Reshaping a minibinder for a nucleotidyltransferase domain

An aspartate sits on a strand between a tryptophan and a pair of leucines, a negative charge in oily company. It belongs to the target, a nucleotidyltransferase domain-containing protein from Thermodesulfobacteriota, and the binder facing it is a helical miniprotein of 87 residues. All structures and changes in binding described here are computed, and none has been checked by measurement.

Target sequence: MGLPEDLRRQLEAYFAEKEGVRRVILFGSRATSQATCRSDVDLLIVIDEKLPYLERLEKFCDLLLKFPTFEWDLLVWTEEELSKGKDRPFMREILKEGQVIYEREEKS

Starting binder: QKISLANFYFNEFIIIFKNYDLKGAFVKAIYLYENGDPKITPDYFLRKILKKYRKRKKANPEIEEKLIKLLRRRLRKFFRFIRELLQ

This is the structural model for those sequences.
């Protein structure tokens, strides 16, 4: 809806190969039909592992290298942090208008 | 309800600042920002977070450049929300 179809498929493959990603939510203008070609790709990446925050971002910095024609804006939270923060203004808006673009299959 | 704008809007940065033991410094800096201290900017917070990060890790400069880009973008969006609330 706000992502090129090829990018959406590539992101699904990308996140499927990353360890510990539970789901990824597209938010911001690309999720709400207000996007232009200059709009950021805003992603909330939900992970399993507690790490210091910049170490979380480090895991996903290669997105910027693999897809250099897009501008990226990444939030990386654990499931626990998401649950505790879901009623706060920033998270409420993301959960209200966001679109799940990747979700891990759980039958391990 | 309007005790601190920082508490109302900074949950995403509270995660960052708790990870680096900077929550108190962040809350104090937001008060200074609300009172017009020109030194309190997105780059001010970026420098504090990076200082703590660099004590823990030796990052490759190219990776660090990407981290700075990502973090600065989040901080700029946060400061935009704070400015809107101060009006």
């Amino acid at each position: 809806m706000g992502l090129p179809e090829d990018l959406r498929r590539q992101l699904e493959a990308y996140f499927a190969e990353k360890e510990g990603v539970r789901r990824v939510i597209l938010f911001g203008s690309r999720a709400t039909s207000q996007a232009t070609c200059r709009s950021d790709v805003d992603l909330l990446i939900v992970i399993d592992e507690k790490l210091p925050y910049l170490e979380r971002l480090e895991k996903f910095c290669d997105l910027l290298l693999k897809f250099p024609t897009f501008e990226w804006d990444l939030l990386v939270w654990t499931e626990e942090e998401l649950s505790k923060g879901k009623d706060r203004p920033f998270m409420r808006e993301i959960l209200k208008e966001g679109q799940v673009i990747y979700e891990r299959e759980e039958k391990s | 309800q309007k005790i601190s704008l920082a508490n109302f809007y900074f949950n995403e940065f509270i995660i960052i600042f708790k990870n680096y033991d900077l929550k108190g410094a962040f809350v104090k800096a937001i008060y200074l920002y609300e009172n017009g201290d020109p030194k309190i900017t997105p780059d001010y917070f970026l420098r504090k977070i990076l200082k703590k990060y660099r004590k823990r890790k030796k990052a490759n400069p190219e990776i660090e450049e990407k981290l700075i880009k990502l973090l600065r973008r989040r901080l700029r969006k946060f400061f935009r929300f704070i400015r809107e609330l101060l009006q």

That aspartate is the target's Asp73, close to its Asp40 and Asp42. The site also includes a helical stretch from Tyr53 to Leu65 and a hydrophobic patch formed by Leu75, Trp77, Phe90 and Met91. The binder meets it mainly with its first and fourth helices. Mutations always refer to the binder, and each mutant is compared with the parent, the best design up to that point.

Does E12S make this binder stickier to the target? No, it is predicted to be about equally sticky, so the parent stays. Glu12, on the first helix, lies against the target's Leu75 and Trp77, whereas the smaller serine touches the target's Phe90. Trading one contact with this patch for another apparently costs little.

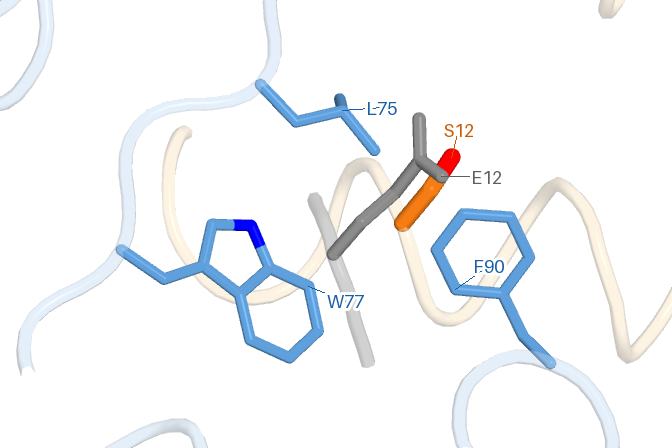
E12S beside the target's Leu75, Trp77 and Phe90, with the old side chain in gray, the new one in orange and target residues in blue. Here and below, any dashes link polar atoms that lie close in one sampled model; a bond that most other predictions lack is treated as absent in the text.

Would you keep the Y20L/R56S/E62M/F81Y mutant or drop it? Either way; predicted binding doesn't shift, and the parent remains. Leu20 still touches the target's Leu54 but cannot make the tyrosine's hydrogen bond to its backbone. Ser56 and Tyr81 let go of the target's Pro52 and Phe90 respectively, while Met62 stays on its Leu65. New contacts from the binder's Leu5 and Phe8 to the hydrophobic patch may offset the losses.

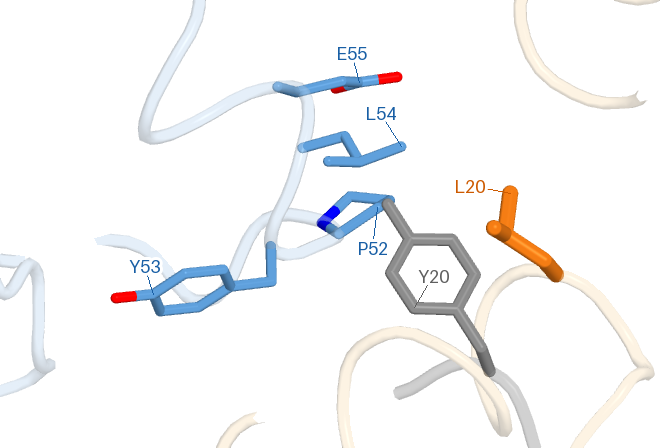
Y20L with the target's Pro52, Tyr53, Leu54 and Glu55.

Is N19E an upgrade? Yes, a predicted upgrade, and it becomes the parent. Asn19, on the first helix, rests on the target's Pro52 and hydrogen bonds to the backbone of the target's Tyr53. Glutamate does both and also leans against that tyrosine. Its extra reach and negative charge plausibly suit the start of a target helix, where backbone NH groups lack partners. The binder's Ser4, Leu5 and Phe8 also gain contacts, with the target's Pro89, Phe90 and Leu75 respectively.

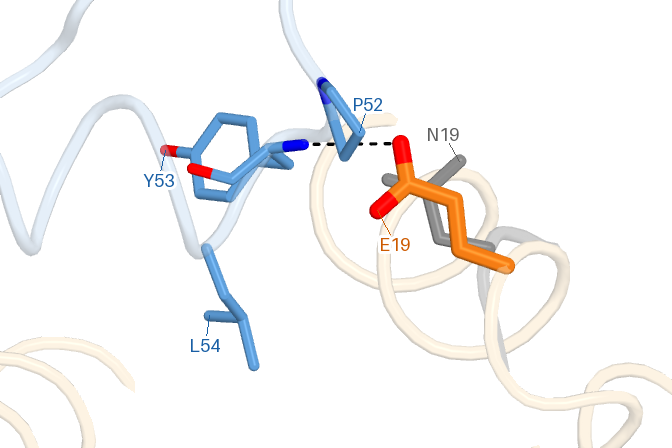
N19E near the target's Pro52, Tyr53 and Leu54, with the old binder laid onto the new pose.

Is binding diminished in the I15V/K66L/R73A/R74K mutant? No; the prediction is that it is enhanced, and all four mutations carry forward. On the fourth helix, Lys74 keeps the arginine's salt bridge to the target's Asp73 and hydrogen bond to the backbone of its Leu74. It gives up the target's Tyr53 and Leu75 and touches Leu57 instead. Leu66 covers the target's Cys61, Leu64 and Leu65 as lysine did, probably a better match for that nonpolar surface. Ala73 forfeits salt bridges to the target's Asp40 and Glu71, and Val15 only grazes the target's Tyr53. No single mutation can claim the gain.

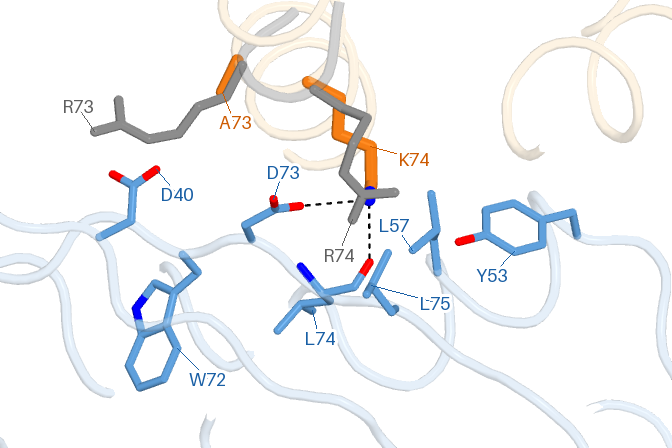
R74K and R73A with the target's Asp40, Tyr53, Leu57 and the stretch from Trp72 to Leu75.

Does L67Y/K77L make the binder stickier? No, it is predicted to be far less sticky and is discarded. In the parent, Leu67 sits against the target's Leu57, and Lys77 forms salt bridges with the target's Asp40, Asp42 and Asp73. The mutant has no reliable modelled placement. Leucine cannot pair with those acids, and tyrosine may crowd position 67, so either could be responsible.

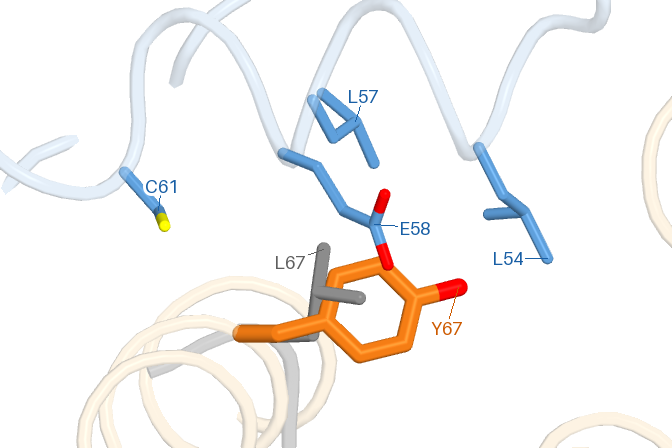
L67Y with the target's Leu54, Leu57, Glu58 and Cys61.

Would you keep L66Y/L67Y/K69F/K74N or drop it? Drop it; predicted binding suffers badly. The aromatic side chains at 66, 67 and 69 preserve their predecessors' contacts with the target helix, and Tyr67 adds the target's Glu58. Asn74 hydrogen bonds to the target's Tyr53, Asp73 and Leu74 backbone, but the salt bridge is gone. Neutral hydrogen bonds may be a poor substitute, though the added bulk could also hurt.

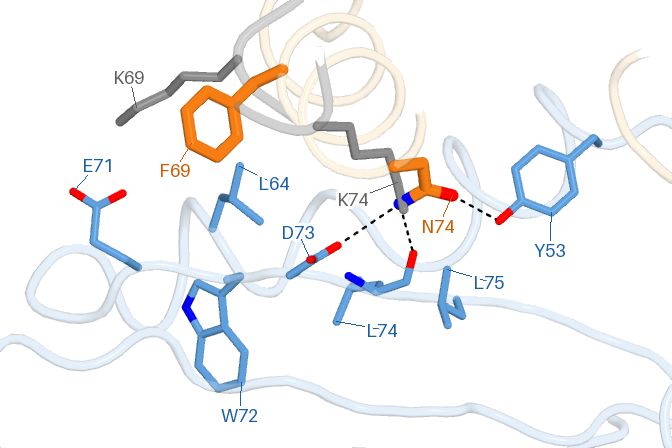
K74N and K69F with the target's Tyr53, Leu64 and the stretch from Glu71 to Leu75.

Is I3A/L5E/P38D/I63T an upgrade? No, it is computed to be more of a sidegrade and is not adopted. Binder positions 3 and 38 make no steady contact before or after. Glu5 touches the target's Phe90 as leucine did, while Thr63 only brushes the target's Glu58 and Cys61, where isoleucine sat more firmly. These positions seem to tolerate polar side chains.

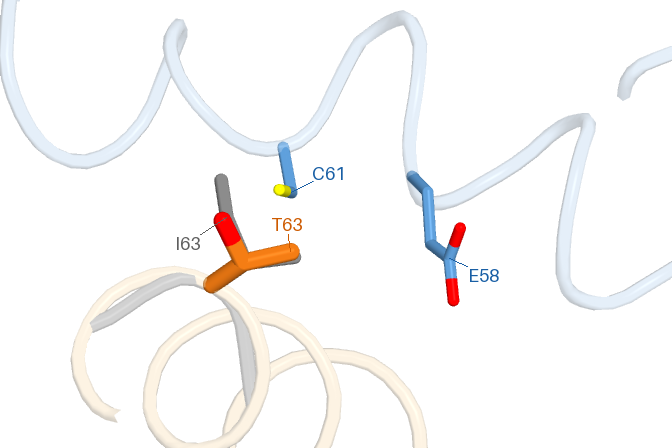
I63T with the target's Glu58 and Cys61.

Is binding diminished in the F8W mutant? No, it is predicted to be undiminished but no better, so Phe8 stays. Both rings lie on the target's Leu75, Trp77, Phe90 and Met91. The patch evidently has room for tryptophan, but the larger ring finds no new partner.

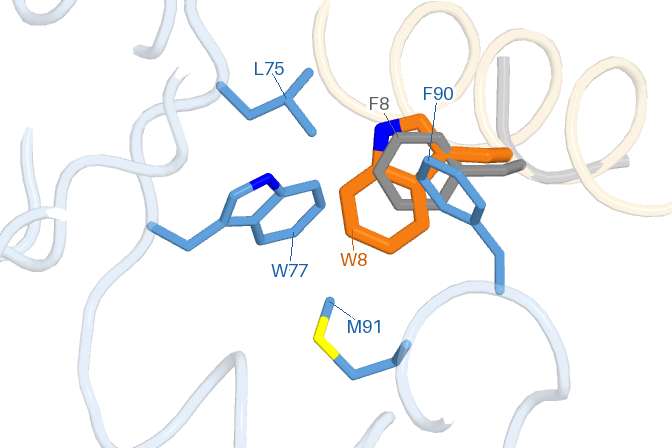
F8W with the target's Leu75, Trp77, Phe90 and Met91.

Does I16V/E19V/Y20N/K77Y make the binder stickier? No, far less sticky by prediction, and the parent stands. The parent's Ile16, Glu19 and Tyr20 cover the target's Pro52 to Leu54, while Lys77 engages the aspartates. The mutant cannot be placed with confidence, so its contacts are unknown. It removes both the glutamate's backbone bonding group and the lysine's charge, which may weaken two separate anchors at once.

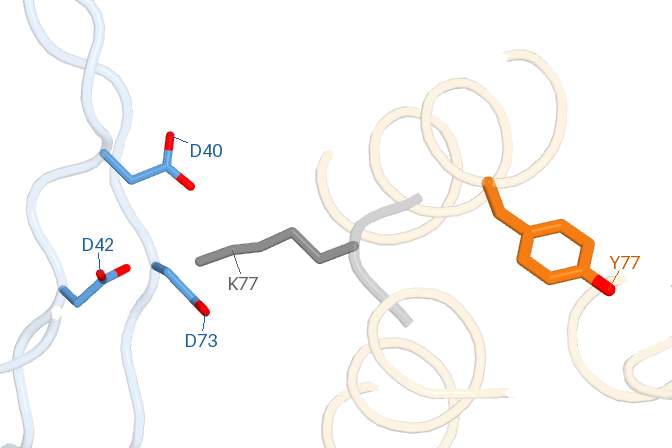
K77Y near the target's Asp40, Asp42 and Asp73, with the mutant laid onto the earlier design's pose.

Would you keep Q1F/E19S/L67M/K74E or drop it? Drop it; binding is expected to suffer. Glu74 puts a negative charge near the target's Asp73, losing the salt bridge and contacting the target's Tyr53 and Leu75. Ser19 loses the backbone hydrogen bond, and Phe1 loses glutamine's bond to the target's Glu93. Met67 spreads further along the target helix, but the binder shifts and its Phe8 leaves the target's Leu75 and Trp77. Charge repulsion is one likely contributor.

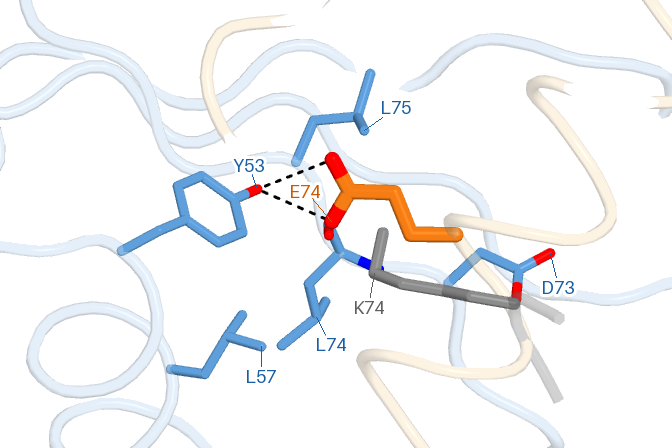
K74E with the target's Tyr53, Leu57, Asp73, Leu74 and Leu75.

Is E12R/Y53K/I63T/K77R an upgrade? No, it is a large predicted downgrade and is set aside. Arg12 abandons the glutamate's hydrogen bond to the target's Tyr53 and forms salt bridges with its Asp42 and Asp73. Arg77 holds the target's Asp40 and Asp73 but not Asp42. On the binder's third helix, Lys53 loses the tyrosine's hydrogen bond to the target's Glu58, and nearby Thr63 loses the target's Cys61. The binder's Phe8 again leaves the target's Leu75 and Trp77, suggesting that new salt bridges cannot make up for disturbed packing.

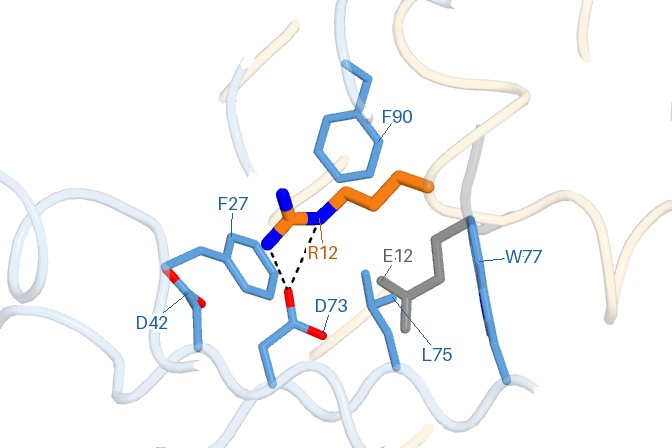
E12R with the target's Phe27, Asp42, Asp73, Leu75, Trp77 and Phe90, the old binder laid onto the new pose.

Is binding diminished in the E62D/K74S mutant? Yes, diminished in the prediction, so the parent is retained. Asp62 no longer reaches the target's Leu65. Ser74 hydrogen bonds to the target's Asp73 but loses the salt bridge, the Leu74 backbone bond and the Leu57 contact. Lysine's length and charge probably both count, although this pair does not isolate them.

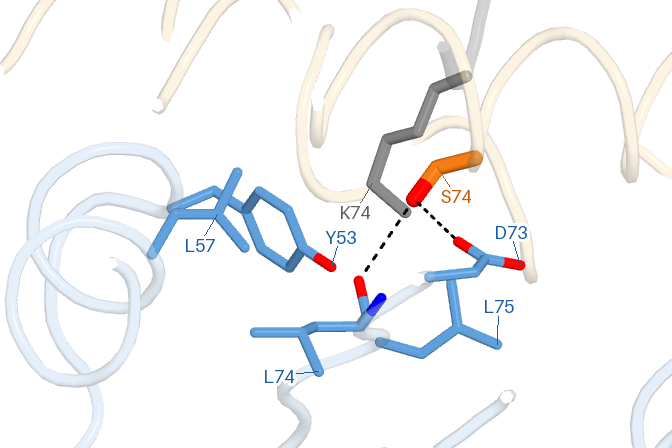
K74S with the target's Tyr53, Leu57, Asp73, Leu74 and Leu75.

Does E19D/L71Y make the binder stickier? No, it is modelled as far less sticky and goes no further. Aspartate keeps the charge at binder position 19 but loses both the target's Pro52 and the backbone bond to its Tyr53. Tyr71 retains leucine's contact with the target's Leu54 and adds Leu57. The shorter acid may fall short, or the new ring may nudge the binder away.

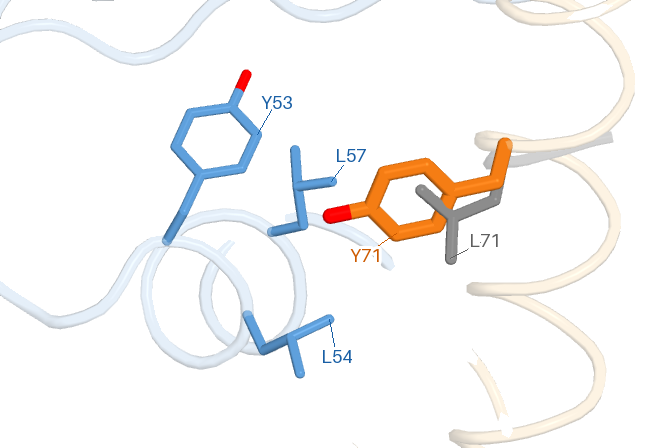
L71Y with the target's Tyr53, Leu54 and Leu57.

Would you keep F8E/E12Y/E19R/L67R or drop it? Drop it; predicted binding suffers heavily, and no dependable bound arrangement emerges. Charges replace Phe8 and Leu67, which sit on the hydrophobic patch and the target's Leu57 respectively. Both binder glutamates that bond to the target's Tyr53 are also replaced. Burying charge against nonpolar surfaces is usually costly, but the blame cannot be divided here.

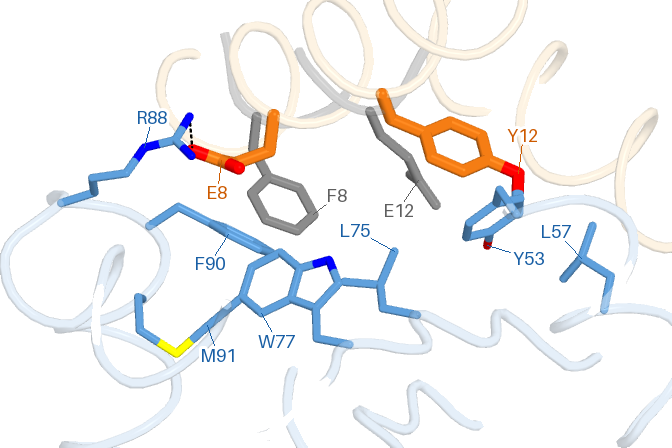
F8E and E12Y with the target's Tyr53, Leu57, Leu75, Trp77, Arg88, Phe90 and Met91.

Is V15S/E19L/L66F/L70F an upgrade? No, a steep downgrade by prediction, with no trustworthy placement, and it is rejected. The parent's Val15 hardly touches the target, but its Leu70 nestles among the target's Cys61, Leu64, Trp72 and Leu74, with the binder's Leu66 alongside. Two phenylalanines may overfill this space, and leucine at 19 cannot supply the glutamate's hydrogen bond.

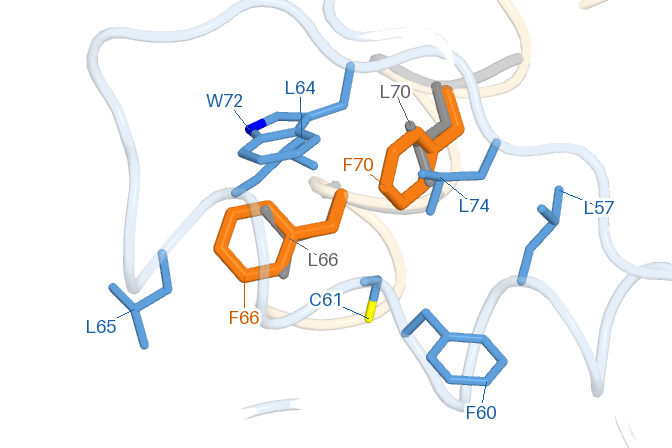
L70F and L66F with the target's Leu57, Phe60, Cys61, Leu64, Leu65, Trp72 and Leu74.

Is binding diminished in the S4A/K74L mutant? Yes, it is predicted to be diminished, and the parent stays. Ala4 settles more firmly than serine on the target's Pro89. Leu74 of the binder only skims the target strand, making neither of lysine's polar bonds, and the binder's Lys77 loses its salt bridge to the target's Asp40. Despite the oily neighbours, position 74 seems to need a charged tip.

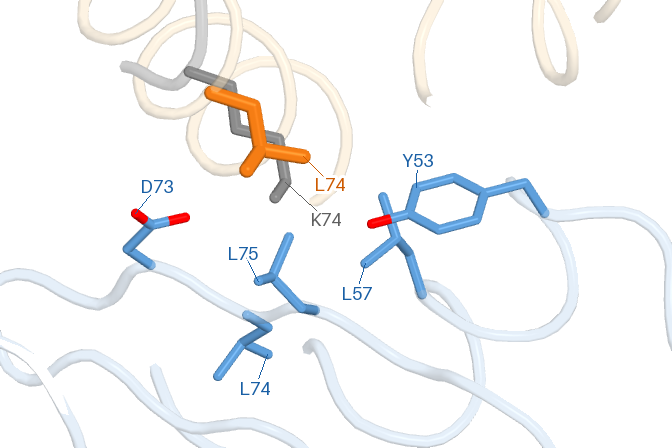
K74L with the target's Tyr53, Leu57, Asp73, Leu74 and Leu75.

Does K74W make the binder stickier? No, it is computed to be far less sticky, so lysine stays. Tryptophan rests on the target's Leu75, giving up the Asp73 salt bridge, the Leu74 backbone bond and the Leu57 contact. The binder shifts, pulling its Phe8 off the target's Leu75 and Trp77. This lone mutation shows the position's importance directly. Together with the asparagine, glutamate, serine and leucine mutants, it suggests that a slender, positive side chain fits best.

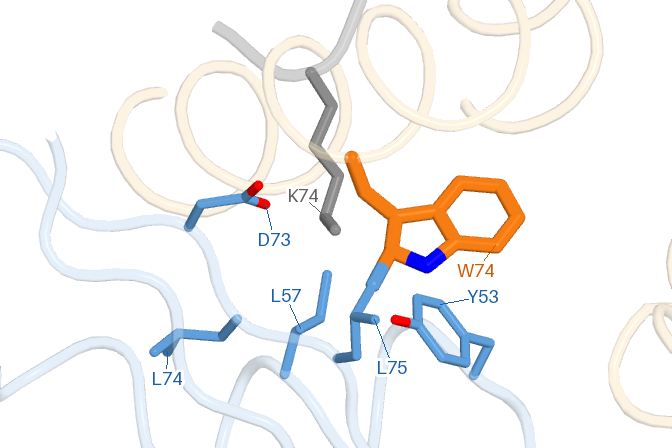
K74W with the target's Tyr53, Leu57, Asp73, Leu74 and Leu75.

Would you keep L5K/F78L or drop it? Keep it; predicted binding improves, and it becomes the parent. Lys5 lies against the target's Phe90 as leucine did, and the binder's Tyr9 now touches that ring too. Position 78 has no steady target contact in either form. The contacts do not clearly explain the gain, which could come from either mutation.

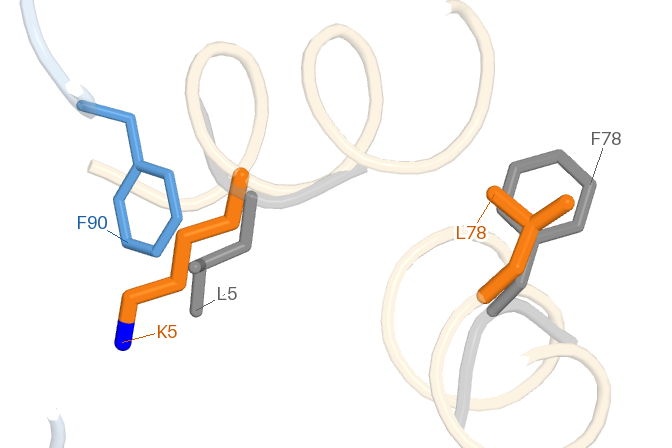
L5K and F78L with the target's Phe90.

That mutant is the best design overall. It carries L5K/I15V/N19E/K66L/R73A/R74K/F78L and is predicted to bind far better than the starting binder, with a confidently modelled interface.

Final binder: QKISKANFYFNEFIVIFKEYDLKGAFVKAIYLYENGDPKITPDYFLRKILKKYRKRKKANPEIEELLIKLLRAKLRKLFRFIRELLQ

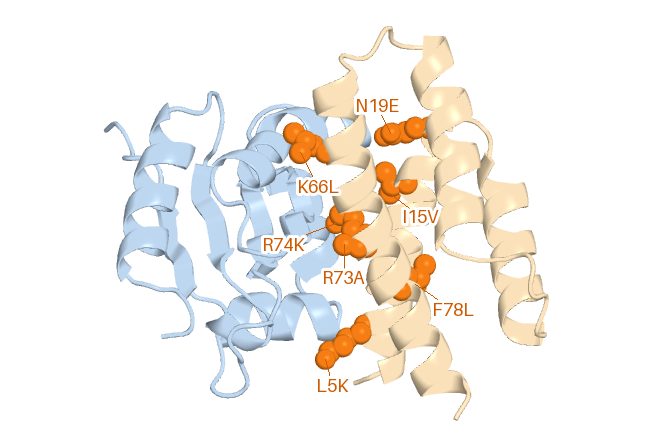
The whole final complex, with the target in pale blue, the binder in pale orange and side chains that differ from the start as orange spheres.

For this target, the predictions favor a lysine at binder position 74, reaching the target's Asp73 and Leu74 backbone, and another at 77 among its Asp40, Asp42 and Asp73. They favor glutamate at binder position 19 for the backbone of the target's Tyr53, and an aromatic ring at 8, phenylalanine or tryptophan, on the hydrophobic patch. Leucines at binder positions 66, 67, 70 and 71 suit the nonpolar face of the target helix, while position 5 accepts varied side chains.

The predictions argue against removing or reversing the positive charge at 74, most clearly with tryptophan. Replacing Lys77 or Glu19, putting charge at 8, and crowding the fourth helix with aromatic rings also look unfavorable, though those changes are seen only in combination with others.